The target was an SCP2 domain-containing protein from Chlorarachniophyceae.

Target sequence: MCGLFSGLKSDKIFALMQMGIKAQGEDLVKKIKAVFRFDITKKGKTVKYWLVDLKNGSGKIEEAKKTTKAQCTIKISDRNFAKLMKGTLNPMTAFTTGAVKVTGNVMLAMKLQKLTKLVKQAAPMSKL

Starting antibody Fv, numbered sequentially along each chain: VH: EVQLVESGGGLVKPGGSLKLSCAASGFTFSDYSMSWVRQTPEKRLEWVAMISNVNNPTYYPDSVKGRFTISRDNAKNTLYLQMSSLRSEDTAMYYCARLDRELSFDYWGQGTLVTVSS VL: DIQMTQSPASQSASLGESVTITCLASQTIDDDLAWYQQKPGKSPQLLIYAADELEDGVPSRFSGSGSGTKFSFKISSLQAEDFVSYYCQQFTGIKATFGGGTKLEIK

This is the structural model for those sequences.
Amino acid sequence: MCGLFSGLKSDKIFALMQMGIKAQGEDLVKKIKAVFRFDITKKGKTVKYWLVDLKNGSGKIEEAKKTTKAQCTIKISDRNFAKLMKGTLNPMTAFTTGAVKVTGNVMLAMKLQKLTKLVKQAAPMSKL
Amino acid sequence: EVQLVESGGGLVKPGGSLKLSCAASGFTFSDYSMSWVRQTPEKRLEWVAMISNVNNPTYYPDSVKGRFTISRDNAKNTLYLQMSSLRSEDTAMYYCARLDRELSFDYWGQGTLVTVSS
Amino acid sequence: DIQMTQSPASQSASLGESVTITCLASQTIDDDLAWYQQKPGKSPQLLIYAADELEDGVPSRFSGSGSGTKFSFKISSLQAEDFVSYYCQQFTGIKATFGGGTKLEIK
């Protein structure tokens, strides 16, 4: 595990979401009530795991492990994660083409659109 | 290693039918959307079919819609292209290609030649 | 449908030189562009995805750039094996389209 921000676009996005949780976490927990794990890939290999807990307390986002449990697991490349959060990749196209793989409760994945608003509120779109 | 091996090409008269196969190995076949891409004698590359790995919906350009059917058998790790009402402009090398999570074709077979001629 | 206009159709160059190939999209495709190399008698091989990301095992003399509608592909310090054909391809939606190709020939 070499260096924070070792070139992953998702690292900046998760940092922005951590900031957004500080301000809006209680409301998001009420709206979402779910625990997610993101498996971020680069060149076909998972290079980082993130836990997004929007079920408990006022919410929490932190680096995770392959063994970390979640109700919904989302496997996506670093680049395509950034495009989804920017709104330049259609979620249905990503799902259909296999750009994103969702395991567990797929209906919970639909609630993740609320996270894109956190990122937009915390940073200009050009920074994604 | 990922391998894709096409078969079933040959010479067929206009109006005829042909079924292509692509044997996949070296990866979890059911995890990937798959495509057929053809290369014409003029060396133009043309996408002709895609089948999603999510409940197997299929997609075609207008040029082959209604004449070509892509399908897959995940138990046999095999992709198919059923072609019917073949025309001379369908003459091409037909490639099986895997769609990766970066939305590009990361692996291609060696191709199988389809010639439509009187 | 999105049309990809690739230029030039052919290009001559000498060993050790650099060349640039361009693709223009008829509408924005963000960075959903790939570059392929095709050797005679072989299938295409992916070199670059997402406009500027090198596929594993691809030499660093290959590079890509651009976003939106204009994209460039560059080979620095041409090697003998580089004098083959190259194609761009967009995949913004489900319907992929390819550029017309560029054949690179040795002087």

Every structure and effect on binding described here was computed, not measured.

The first mutant was VH Phe105Tyr, in CDR-H3, where the phenylalanine had no stable contact with the target. The predicted effect was positive, and the swap entered the working design. The tyrosine made no lasting contact either, but VH Arg101 now packed against target Lys75 and VH Leu103 against target Thr97. The added hydroxyl may have helped indirectly, by changing how the loop sat.

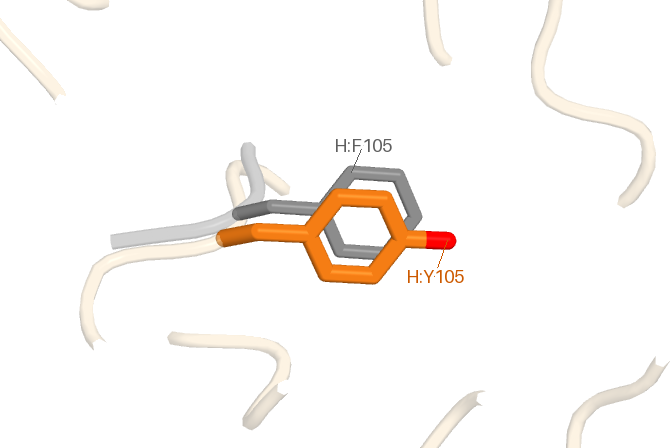
VH Phe105Tyr, with no target residue near enough to draw; close-ups show the old side chain in gray, the new one in orange and target residues in blue. These views use one predicted model apiece and draw its polar contacts as dashes; the text counts only contacts that most of the models share.

VL Asp31Ser changed a CDR-L1 aspartate that lay against target Arg79 and formed salt bridges with both Arg79 and Lys83. The modelled interaction got much weaker, so the aspartate stayed. The mutant could not be placed reliably on the target, which left no new contacts to inspect. Serine can hydrogen-bond but has no charge, and this basic stretch of helix probably needed an acidic partner.

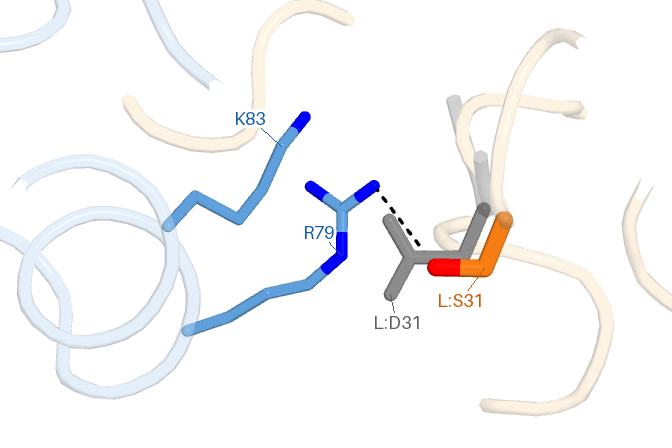
VL Asp31Ser beside target Arg79 and Lys83.

In CDR-L2, VL Glu53Gly removed a side chain that only grazed target Lys42 and Lys43. It scored below the working design and was dropped. Glycine held no contact, and VH Arg101 moved away from target Lys75. Even a loosely engaged glutamate may have offered some attraction to the lysines, or glycine may have made the loop too flexible.

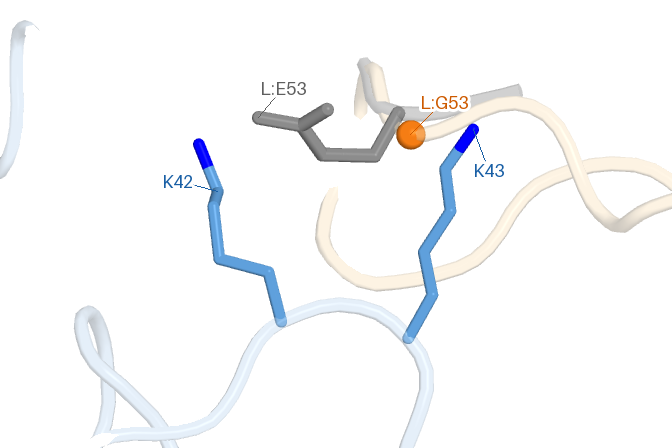
VL Glu53Gly near target Lys42 and Lys43.

The next mutant combined VH Tyr59His with VL Asp32Gly/Leu54Gly/Phe91Trp. VH Tyr59 had rested on target Thr96, and VL Phe91 on target Thr97. VL Asp32 had formed salt bridges with target Arg79 and Lys83, while VL Leu54 had brushed target Lys43. The predicted effect was strongly negative, and none of the swaps was kept. No dependable binding arrangement emerged. Losing an acid at the basic helix was a plausible cause, given VL Asp31Ser, but the blame could not be assigned to any one swap.

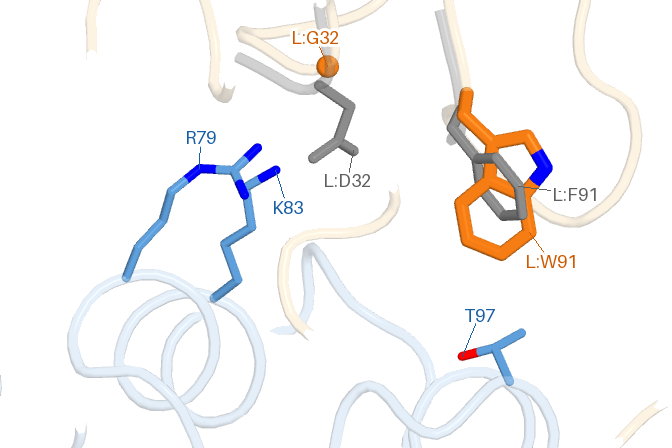
VL Asp32Gly and VL Phe91Trp with target Arg79, Lys83 and Thr97.

VL Thr92Trp put a large aromatic group in CDR-L3, where the threonine had been in marginal contact with target Thr93. The modelled interaction got weaker, and the threonine was retained. Tryptophan found no steady partner, and VH Arg101 stopped packing against target Lys75. The extra bulk apparently bought no useful surface, though the contacts did not clearly explain the decline.

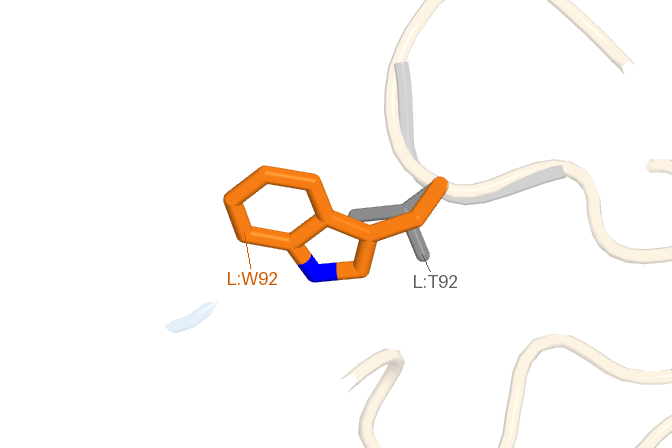
VL Thr92Trp, with no target residue close enough to be shown.

VH Asn53Trp replaced a CDR-H2 residue that lightly touched target Thr96, Thr97 and Gly98. This mutant scored above the working design and took its place. The tryptophan packed against target Phe95, Gly98 and Lys101, and hydrogen-bonded to the Phe95 backbone. VH Asp31 traded its salt bridge with target Lys101 for a backbone hydrogen bond. VH Ser33 gained packing on target Thr97 and VL Asp30 a hydrogen bond to target Thr88, while VH Arg101 lost its packing on target Lys75.

The indole probably suited this spot because it could cover a phenyl ring, a glycine and the hydrocarbon part of a lysine while still donating a hydrogen bond. Unlike the tryptophan at VL 92, it had a surface to lie on.

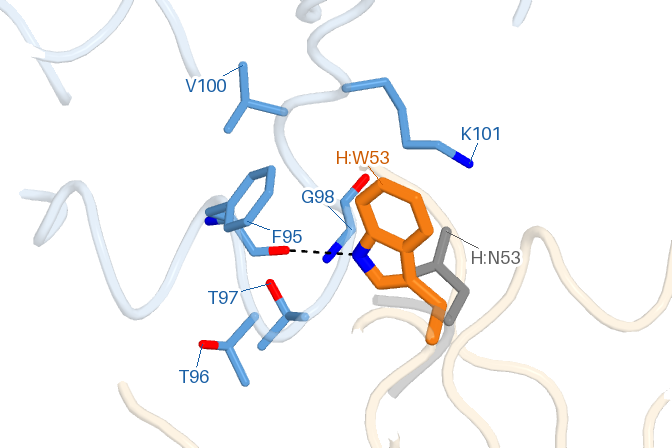
VH Asn53Trp among target Phe95, Thr96, Thr97, Gly98 and Lys101.

Back in CDR-H3 came VH Arg101Met. The arginine made a backbone hydrogen bond to target Asn80, but its positive charge sat close to target Lys75 and Lys101. The modelled interaction got stronger, and methionine was carried forward. It kept the backbone bond and packed against target Lys75, Ile76 and Lys101, although VL Asp30 lost its bond to target Thr88. The likely explanation was relief of charge repulsion, together with a flexible, nonpolar side chain that could fit along the lysine stems.

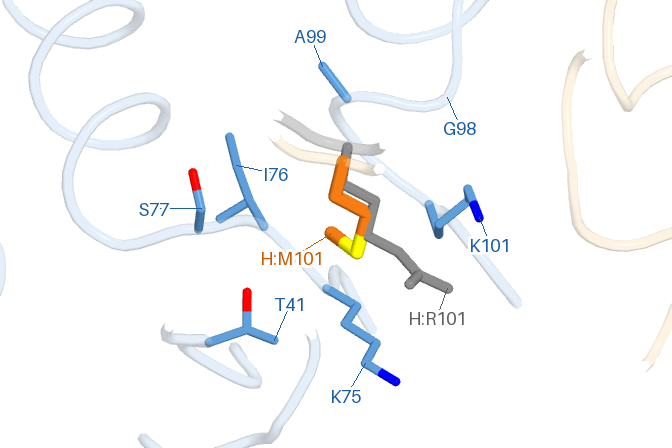
VH Arg101Met with target Lys75, Ile76, Ala99 and Lys101.

VH Ser52Asn enlarged a CDR-H2 serine that sat against target Thr96 and hydrogen-bonded to its backbone. The predicted effect was negative, so serine remained. Asparagine bonded to the backbones of both target Phe95 and Thr96, but the packing on Thr96 disappeared, as did that of VH Val54 on target Phe95. The larger side chain may have held the loop off the helix, costing more in close fit than the extra hydrogen bond returned.

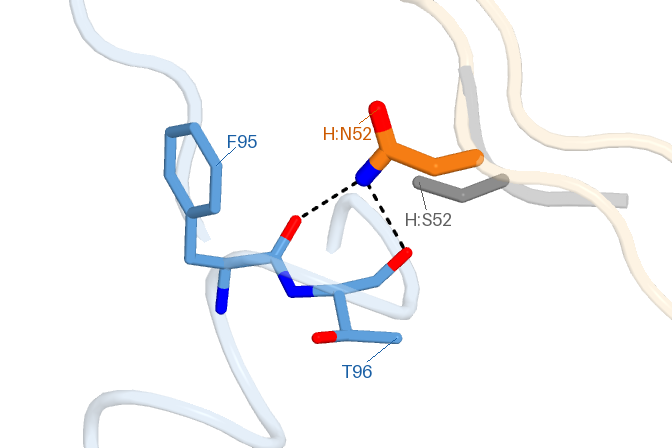
VH Ser52Asn next to target Phe95 and Thr96.

VH Asp100Asn neutralized a CDR-H3 residue with no persistent target contact. The mutant scored about level with the working design and was not adopted. Asparagine stayed out of contact too, suggesting that this unpaired charge contributed little.

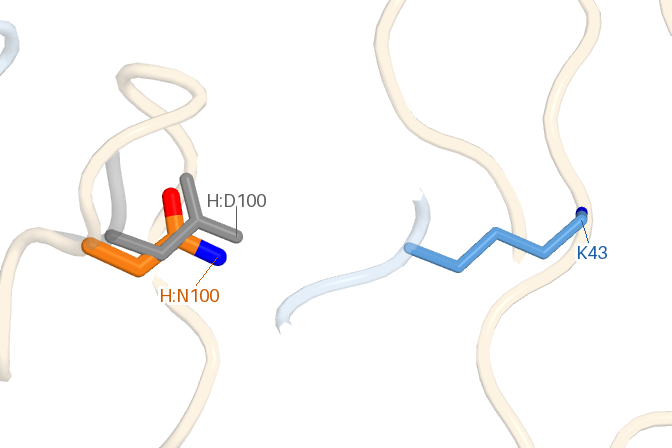
VH Asp100Asn with target Lys43.

Further along that loop, VH Glu102Gly removed a glutamate that engaged target Arg79 through a salt bridge and a backbone hydrogen bond. It scored below the working design, which kept its glutamate. Glycine made no stable contact. Target Arg79 also lost its salt bridge with VL Asp32 and paired with VL Asp52 and VL Glu53 instead, while VL Asp30 regained its bond to target Thr88. These substitutes apparently did not compensate, perhaps because the glutamate had held the arginine in a better position.

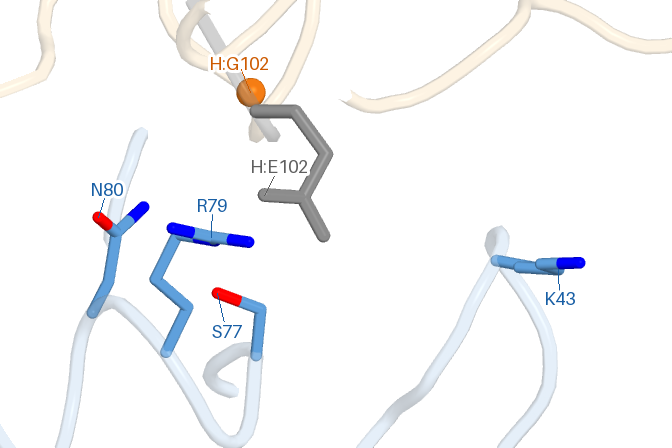
VH Glu102Gly with target Lys43, Ser77, Arg79 and Asn80.

VL Gly93Ala added a methyl group in CDR-L3, where the glycine skimmed target Thr93 and Thr97. The predicted effect was neutral, and glycine stayed. Alanine made no steady contact, so those faint touches had probably mattered little.

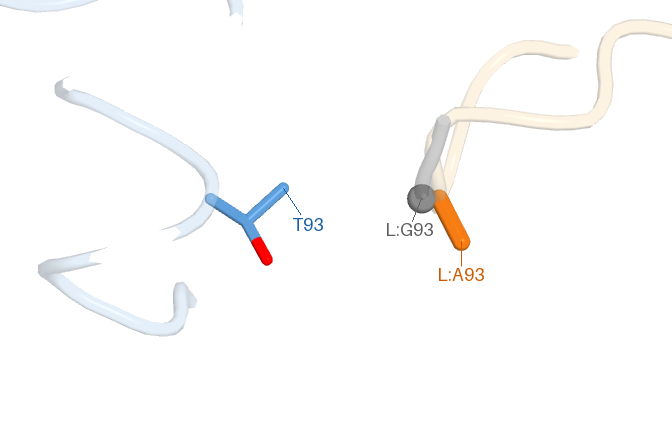
VL Gly93Ala near target Thr93.

Another combined mutant paired VH Tyr32Trp/Leu103Phe with VL Phe91Gln/Lys95Arg. VH Leu103 had packed against target Thr97 and Ala99, and VL Phe91 against target Thr97; VH Tyr32 and VL Lys95 had no consistent contacts. The modelled interaction got stronger, and all four swaps joined the working design.

VH Trp32 now lay against target Lys101, and VH Phe103 reached target Leu89 while still covering Thr97 and Ala99. Neither VL Gln91 nor VL Arg95 held a contact. Elsewhere, VH Met101 gained packing on target Ala99, and VL Asp30 formed a salt bridge with target Lys83. Broader aromatic coverage was a reasonable explanation, but no swap was tested alone, so none could be credited individually.

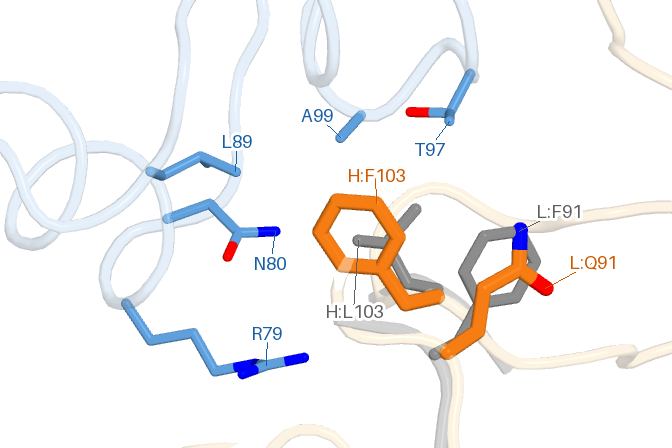
VH Leu103Phe and VL Phe91Gln with target Arg79, Asn80, Leu89, Thr97 and Ala99.

VL Gly93Asn revisited the glycine that lightly touched target Thr93 and Thr97. The modelled interaction was essentially unchanged, and the swap was left out. Asparagine made the same glancing contacts. Together with the alanine result, this suggested a peripheral position that tolerated modest side chains without benefiting from them.

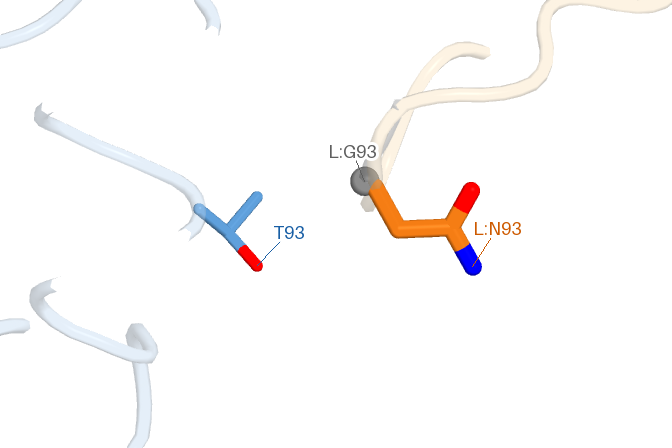
VL Gly93Asn near target Thr93.

VH Ser104Thr altered a CDR-H3 serine that had no regular partner on the target. It scored about the same as the working design, so serine was kept. Threonine found no partner either, and its extra methyl presumably had nothing on the target to pack against.

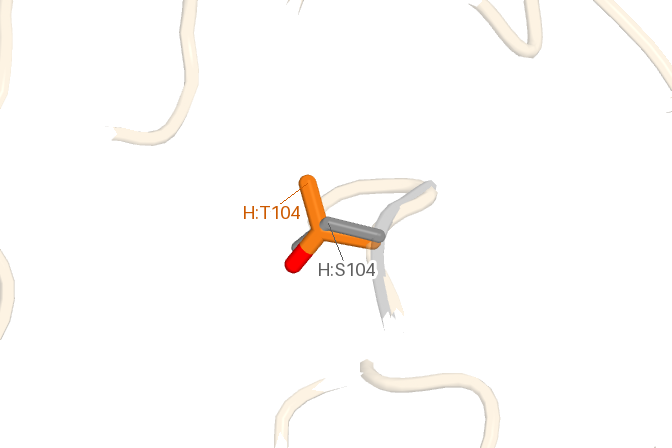
VH Ser104Thr, with no target residue within drawing range.

The best design therefore carried VH Tyr32Trp/Asn53Trp/Arg101Met/Leu103Phe/Phe105Tyr and VL Phe91Gln/Lys95Arg. It scored far above the starting antibody, and its interface was predicted with confidence.

Final sequences: VH: EVQLVESGGGLVKPGGSLKLSCAASGFTFSDWSMSWVRQTPEKRLEWVAMISWVNNPTYYPDSVKGRFTISRDNAKNTLYLQMSSLRSEDTAMYYCARLDMEFSYDYWGQGTLVTVSS VL: DIQMTQSPASQSASLGESVTITCLASQTIDDDLAWYQQKPGKSPQLLIYAADELEDGVPSRFSGSGSGTKFSFKISSLQAEDFVSYYCQQQTGIRATFGGGTKLEIK

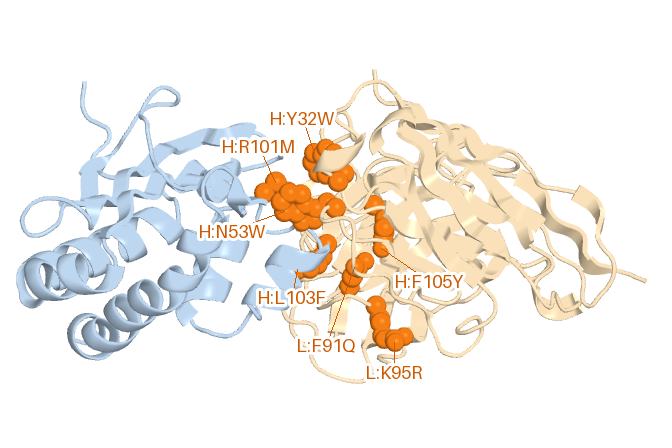
The whole final complex, with the target in pale blue, the binder in pale orange and side chains that differ from the start as orange spheres.

Overall, the predictions favored acidic side chains facing target Arg79 and Lys83. VL Asp31 and VH Glu102 had the most direct support, with VL Asp30 and VL Asp32 completing the cluster. VL Glu53, near target Lys42 and Lys43, was also better kept than reduced to glycine.

Around target Lys75 and Lys101, the preference was for uncharged packing, with methionine at VH 101 and tryptophan at VH 53, which also covered target Phe95. Aromatics at VH 32 and VH 103 extended that surface, though they were supported only as part of a group. Target Thr96 and Thr97 were met by small hydrogen-bonding residues, VH Ser52 and VH Ser33, alongside packing from VH Tyr59 and VH Leu99.

The changes the predictions disfavored were stripping acids from beside the basic helix, placing a positive charge at VH 101 between target lysines, enlarging VH Ser52 to asparagine, and adding bulk where it found nothing to rest on, as at VL 92.